# A minibinder against a DUF6699 protein

The binder covers a patch of the DUF6699 domain-containing protein from Agaricineae where two proline-bearing loops lie beside an arginine-rich helix. Every structure and binding outcome here comes from computation, not measurement.

Target sequence: MPGKTFKQVRFAYKNTFHSPPPATPPPLSFSASTVPSSLGPITPPHVAHGLPGPSPFVMGTSSHSSSKLPPKSPSRYSGHVQPHYYLERNGLGWDMMDHPSMIIRKGHPISSRALREPATNPPLPFMIITTPYLPWSIKVHASNGSYVTLEDIFDATYRSLRTNISQADFNSFPSQNDQRRATRAYEQRYRRHRNARLYEEEKRSGMKRVDFLMGHSRFEGISNNGRRPEEWHLHVT

Starting binder sequence: SFRAILEILSPPGERGAWRRRLWSLDPAERAAYLAAREEYERLYGAEDAAAAGEASDEELDRREIERMIEVLRELIRREAQ

Here is the predicted structure of the unmutated complex.
């Protein structure tokens, strides 16, 4: 047990900060085969408004004015991408040490339909999530080939945080106080199990990236600062 | 350069922001940081270890930052000699 020095040599068996299973397209979880036809599209369907713009196709200016959603304008300088409201602060109850199936909103699990909704408005084809606690980013790819969903965010975040760390990673903490806090987080993570097999399995697996959060493992939303639409900050508590 | 590290630690920022900047140091900056860190641990490491678990993490961070600034100023002064 190279982890024989229990708290100090806490790496998995071989070179283990092997990336987590590469963000290989996950399983596919969007077996939904849904045609997310209206997953929050903002626009009503009826397009042929009377705005006879020279737009190449509109001649039938049917006068139905669904142009109420005039999207435009200003979001200009904002260029600002908004998160799905589940991803706002206090939107969910999730300890990221737990599998995403444990996520609760207002006392209820998240429905499969909601999990397929876009994580952002407008939808994005990929996102990068960072937090000051981690030297690694979390890259989130669109499992449906088009846009990142809520499920993609949760799965990518969880998988990234379950990645084993090496001794070199542990040594890279800014201070020994941080190393002590991360070690405490690791110990608390396996000590929460009442089942002896789960306890021993989690302990034996060693430190993981989630331990760099130094106990701040609760998800508190993500936010974008307006500079680059794909760059998001994870808030934790 | 100890001055670059001093600048990272001096201004208050969002929680944890200084950690993010320390993750991205170039090699010369990192060497300076490690030297300052070694001096810090010589002066305060045993006290910090004894305080772990008794003081809040926020209090320990504040104390650590203040003391690291002191160490950096002293190291800068020594270099000027």
């Amino acid at each position: 047990m190279p982890g024989k020095t229990f708290k100090q040599v806490r790496f998995a068996y071989k070179n283990t900060f092997h990336s987590p299973p590469p963000a290989t397209p996950p399983p596919l979880s969007f077996s939904a085969s849904t045609v997310p036809s209206s997953l929050g599209p903002i626009t009503p369907p009826h397009v042929a408004h009377g705005l006879p713009g020279p737009s190449p196709f509109v001649m039938g200016t049917s006068s139905h004015s669904s142009s109420k959603l005039p999207p435009k304008s200003p979001s200009r300088y904002s260029g600002h991408v908004q998160p799905h409201y589940y991803l706002e602060r206090n939107g969910l109850g999730w300890d990221m040490m737990d599998h995403p199936s444990m996520i609760i909103r207002k006392g209820h699990p998240i429905s499969s339909r909601a999990l397929r909704e876009p994580a952002t408005n407008p939808p994005l084809p990929f996102m990068i999530i960072t937090t000051p606690y981690l030297p690694w980013s979390i890259k989130v790819h669109a499992s449906n080939g088009s846009y990142v969903t809520l499920e993609d965010i949760f799965d990518a975040t969880y998988r990234s945080l379950r990645t084993n760390i090496s001794q070199a990673d542990f040594n890279s903490f800014p201070s020994q106080n941080d190393q002590r806090r991360a070690t405490r987080a690791y110990e608390q993570r396996y000590r929460r199990h009442r089942n002896a097999r789960l306890y021993e399995e989690e302990k034996r697996s060693g430190m993981k990236r989630v331990d760099f959060l130094m106990g701040h493992s609760r998800f508190e939303g993500i936010s974008n600062n307006g500079r680059r639409p794909e760059e998001w900050h994870l808030h934790v508590t | 350069s100890f001055r670059a590290i001093l600048e990272i630690l001096s201004p208050p920022g969002e929680r944890g922001a200084w950690r993010r900047r320390l993750w991205s140091l170039d090699p010369a900056e990192r060497a300076a940081y490690l030297a300052a860190r070694e001096e810090y641990e010589r002066l305060y490491g045993a006290e910090d270890a004894a305080a772990a678990g008794e003081a809040s993490d926020e209090e320990l961070d504040r104390r650590e930052i203040e003391r690291m600034i002191e160490v950096l100023r002293e190291l800068i002064r020594r270099e000027a000699q």

In the 81-residue starting binder, helix 2 meets the target loops around P132 and P174, helix 3 follows target P174 to N177, and helix 4 offers acidic side chains to target R181 and R184. Residues numbered above 100 are the target's, and the rest are the binder's unless stated otherwise. Each round starts from the best design so far and is compared with it.

## The target's helix and the P132 loop

Does R37D+A46Y+A52Y gain or lose affinity? It loses a great deal of predicted affinity. Beforehand, R37 rests against S175, A52 grazes R180, and A46 has no lasting contact. The variant cannot be placed reliably on the target, so contacts cannot identify the cause.

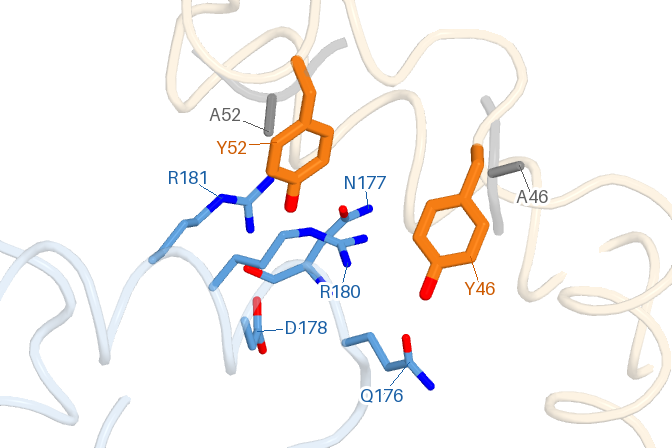
A52Y and A46Y, laid onto the earlier pose near target N177, R180 and R181, with old side chains gray, new ones orange and target residues blue. Dashes in these pictures mark polar contacts in a single prediction; the text goes by what most predictions agree on, which may be fewer bonds.

Does F2Y+R20Q leave binding unchanged? No, predicted binding goes down. Position 2 stays off the interface, and glutamine meets P132 as arginine does. The cost may lie elsewhere: D48 lets go of N177, and D57 loses its salt bridge to R184.

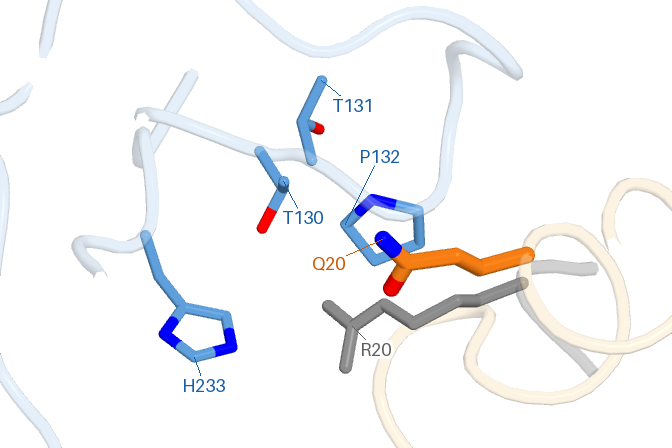
R20Q beside target T131 and P132.

What does R37D+A52Y+V71I do to binding? Modelled binding becomes much weaker. V71 starts without a steady target contact, and the variant's placement is again uncertain. R37D and A52Y recur from the first round, but neither is tested alone.

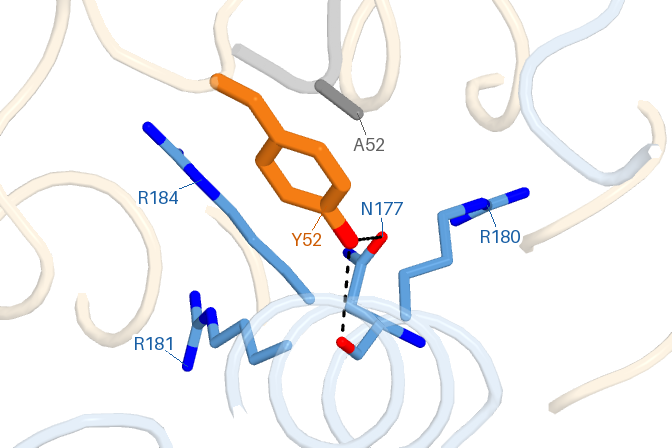
A52Y near target R180, R181 and R184.

Does R20Q+L34A+A52Y bind less or more avidly? More avidly, by prediction, and all three replacements carry forward. Q20 keeps the P132 contact, and position 34 stays clear of the target. Where alanine only grazes R180, Y52 lies against R180 and R181 and hydrogen-bonds to R184. An aromatic ring suits arginine's long chain and flat charged end, which plausibly explains the gain, though no replacement is isolated.

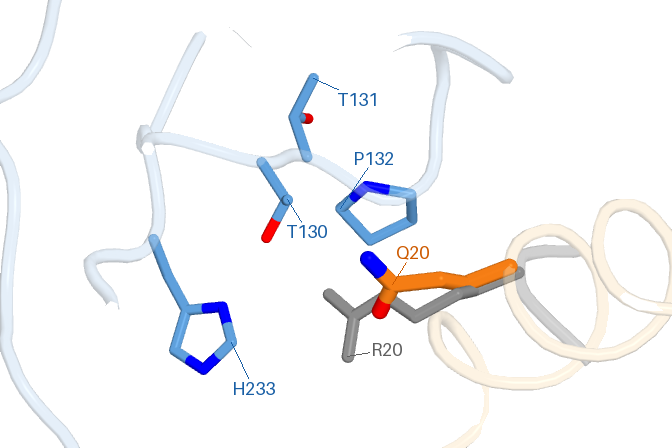
R20Q with target T130, T131 and P132.

## Around P174 and the neighboring arginines

Is affinity gained or lost with G16L+Y33M+E41Y? Much of the computed affinity is lost. L16 reaches P132 and Y133, where glycine only skims P132, and Y41 keeps glutamate's contact with Q176. M33 still touches P174 but lacks the hydroxyl to bond with its backbone. The binder shifts, perhaps because of that loss or the added bulk.

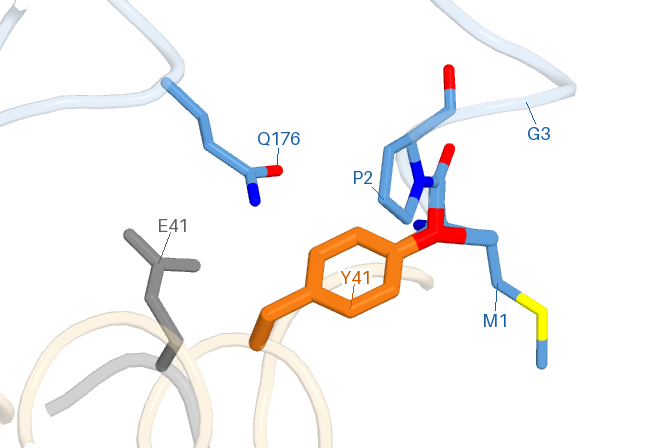
E41Y near target M1, P2 and Q176.

Is binding the same after Q20M+Y52R? No, it is predicted to fall sharply. The replacements remove the amide beside P132 and the ring against the arginines, and no dependable bound arrangement emerges. Repulsion between R52 and those arginines is a reasonable guess, but M20 may contribute.

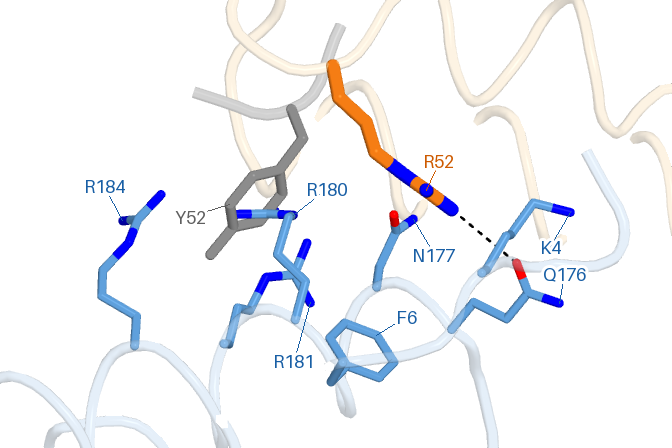
Y52R near target R180, R181 and R184.

How does D48Q+E64Y affect binding? Predicted binding is about the same, and the pair is not kept. Q48 sits more closely against N177 than aspartate does. Y64 leans on S175, trading glutamate's hydrogen bond there for one to the P174 backbone. D57 loses its salt bridge to R184, so gains and losses may cancel.

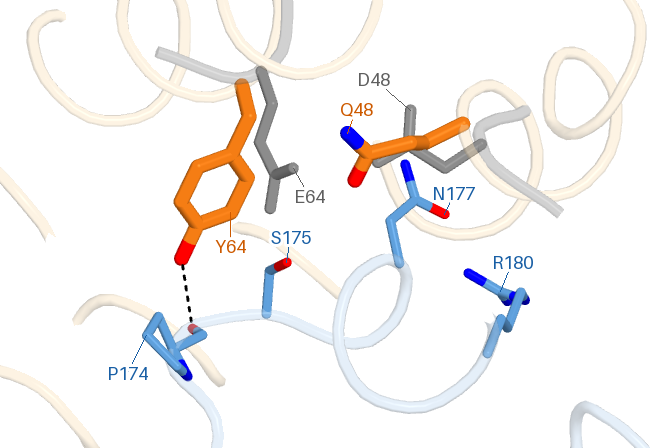
E64Y and D48Q with target P174, S175 and N177.

Does L22V make the binder hold less or more tightly? More tightly in the model, so V22 is kept. Both side chains touch P174, but with valine, W18 and R19 also reach that proline, and Q20 bonds to the T131 backbone. W23 gives up its bond to the P132 backbone. The smaller side chain may let helix 2 settle more snugly against the loops.

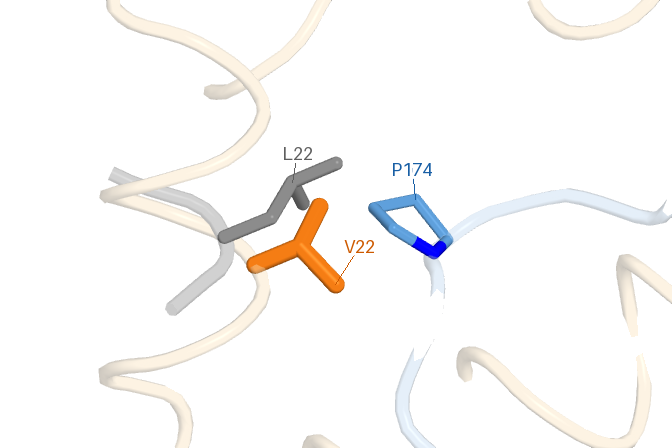
L22V beside target P174.

## The backbone from T131 to L134

Does Q20E+Y52A raise or lower affinity? It lowers predicted affinity. E20 still touches P132 but loses glutamine's hydrogen bonds to the T131 and L134 backbone. A52 scarcely reaches the arginines that tyrosine lies against and bonds to. Either loss could matter, and new bonds from D48 and E64 to N177 apparently do not compensate.

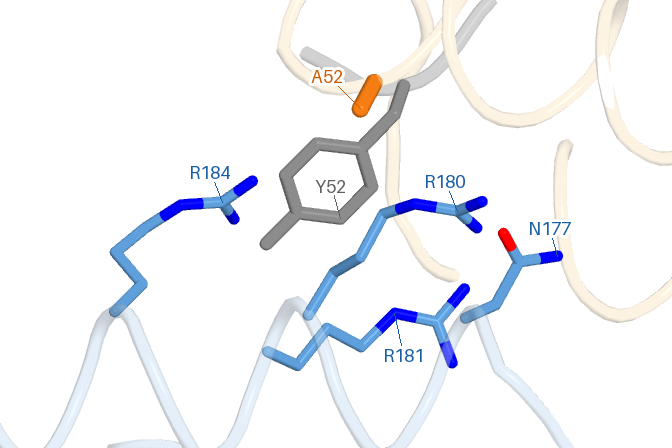
Y52A near target R180, R181 and R184.

Does binding hold steady with Q20L+D48E? No, computed binding drops. E48 turns a glancing contact into a hydrogen bond with N177 and a salt bridge with R180. However, leucine's side chain, though still against P132, cannot bond to the loop backbone, and the binder moves. New polar contacts in one place need not improve the whole interface.

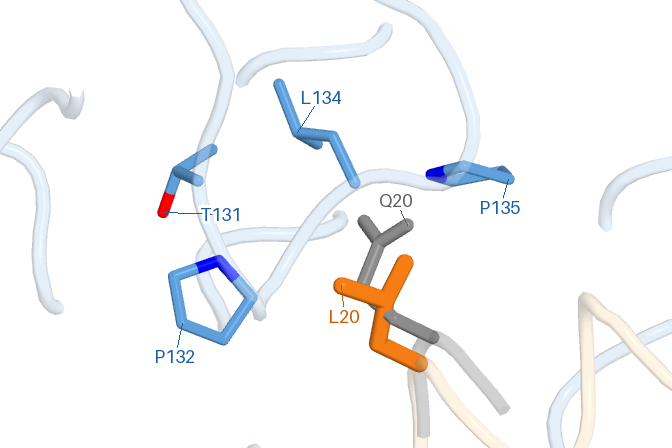
Q20L beside target T131, P132 and L134.

What follows from Q20D alone? Binding is predicted to weaken. Aspartate retains the P132 contact without the bonds to T131 and L134. W23 loses its Y133 contact and bonds to the backbone of P132 instead of S172. Aspartate is shorter than glutamine and its charged side chain cannot donate hydrogen bonds, so reach and donor ability probably matter here.

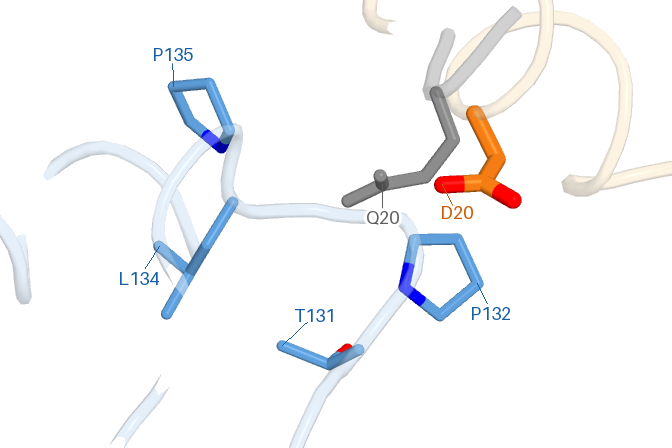
Q20D beside target T131, P132 and L134.

Is Q20E+D48P+D57E a less or more avid binder? Far less avid, by prediction. E20 again lacks the backbone bonds, P48 loses aspartate's light touch on N177 and R180, and E57 exchanges the R181 salt bridge for a hydrogen bond to H216. The binder shifts. Proline may also disturb helix 3, but these effects cannot be separated.

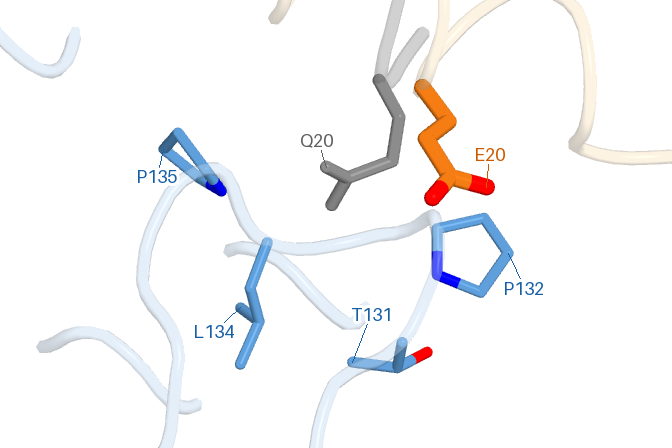
Q20E beside target T131, P132 and L134.

## The stretch from S172 to R181 and the binder's outer surface

Does Y33R+E41K add or cost affinity? It costs a large amount of modelled affinity. R33 keeps tyrosine's contacts with P174 and adds a bond to the F173 backbone, while K41 largely withdraws from Q176. The binder repositions, and Q20 loses its hold on the P132 loop. Added positive charge may sit poorly near the target's arginines.

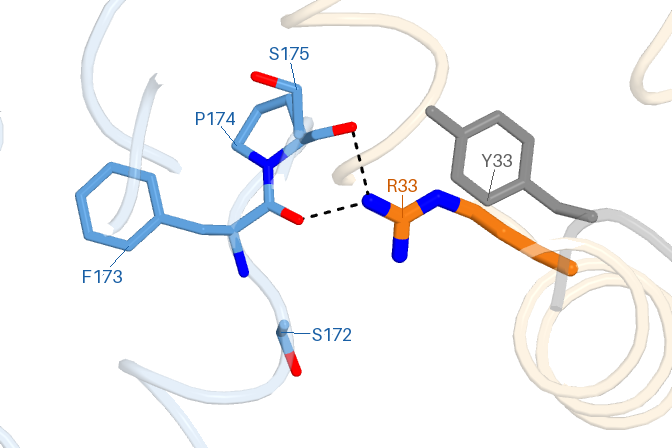
Y33R near target F173 and P174.

Does F2Y leave binding as it is? Yes, predicted binding is essentially unchanged, and the replacement is not adopted here. Neither ring makes a lasting contact with the target.

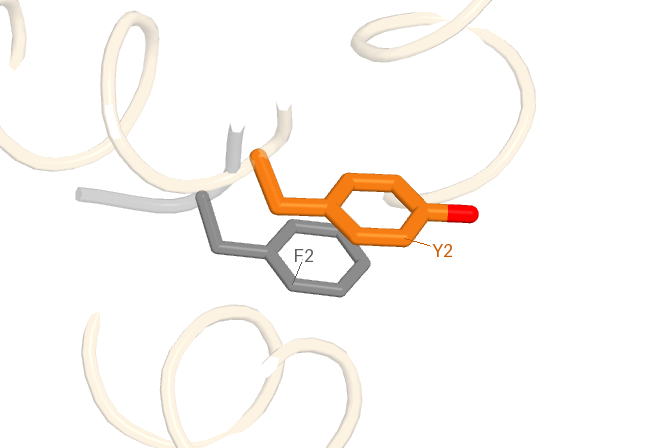
F2Y, with no target residue close enough to draw.

What consequence does F2Y+R37D have? Computed binding becomes stronger, and both replacements are kept. D37 preserves the S175 contact and adds a hydrogen bond to the Q176 backbone. R30 now bonds to the S172 backbone, D48 bonds to N177, and E41 forms a salt bridge with R180, although Y33 loses its bond to P174.

Because F2Y alone is neutral, R37D is the likely cause: unlike arginine, aspartate can accept a bond from a backbone NH. It also appears in two much poorer early variants, so its value seems to depend on the surrounding sequence.

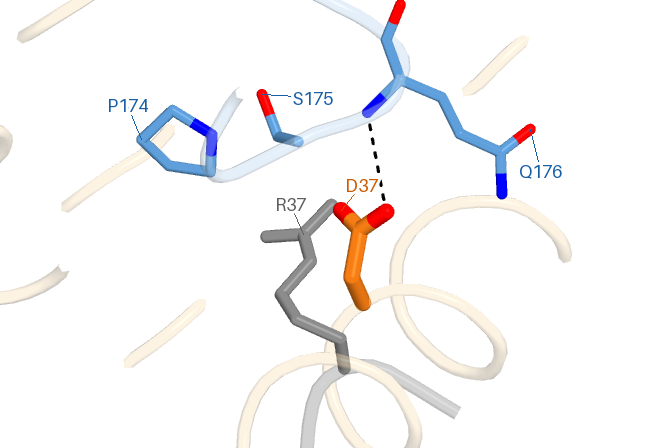
R37D beside target P174, S175 and Q176.

Does the E38I variant bind less or more avidly? Less avidly in the prediction. Glutamate hydrogen-bonds to Q176, whereas isoleucine finds no steady partner. Losing that polar link is the simplest explanation.

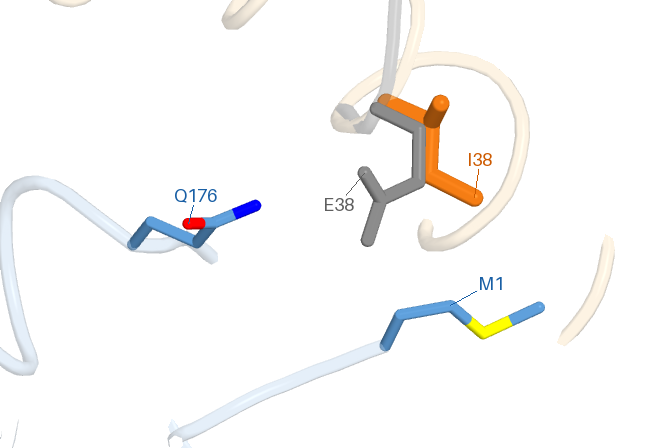
E38I near target M1 and Q176.

Does G16I+D57Y lose or gain affinity? It loses heavily in predicted affinity. Beforehand, G16 skims P132, while D57 forms a salt bridge with R181 and a hydrogen bond with H216. The variant has no trustworthy placement, so the lost charge and crowding at position 16 remain only possible causes.

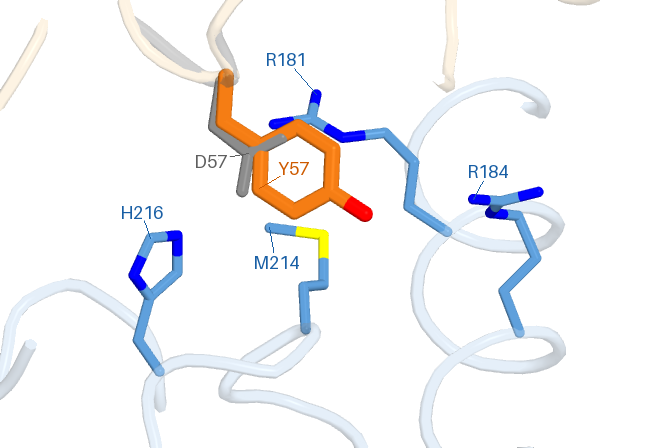
D57Y, laid onto the earlier pose near target R181, R184 and H216.

## The whole interface

The best design overall carries F2Y+R20Q+L22V+L34A+R37D+A52Y. It is predicted to bind far better than the start, with a confidently modelled interface.

Final sequence: SYRAILEILSPPGERGAWRQRVWSLDPAERAAYAAADEEYERLYGAEDAAAYGEASDEELDRREIERMIEVLRELIRREAQ

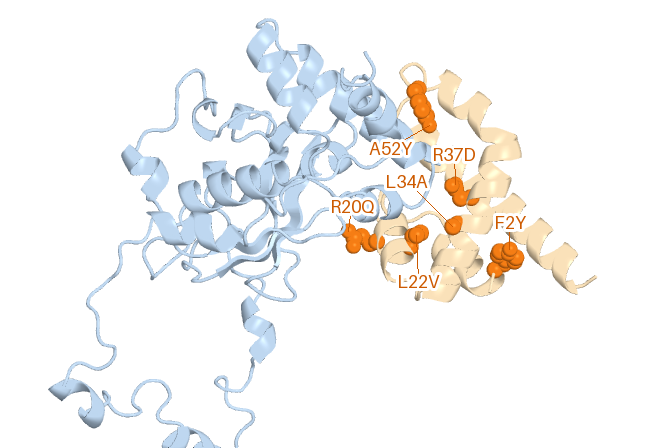
The final complex, with the target pale blue, the binder pale orange and side chains that differ from the start as orange spheres.

At the target's loops, the predictions favor a compact valine at binder position 22, with W18, W23 and Y33 also gathered around P174. They favor glutamine at 20, whose neutral amide can bond to the T131 and L134 backbone. From S175 into the target's helix, they favor acidic side chains at 37 and 38, with E41, D48, D57, D61 and E64 extending the polar network, and tyrosine at 52 against the arginines. Positions 2 and 34 show no direct role.

The predictions argue most directly against aspartate at 20 and isoleucine at 38. Combined replacements also suggest avoiding glutamate or nonpolar residues at 20, bulk at 16, proline at 48, positive charge at 33, 41 or 52, and the removal of Y52 or D57.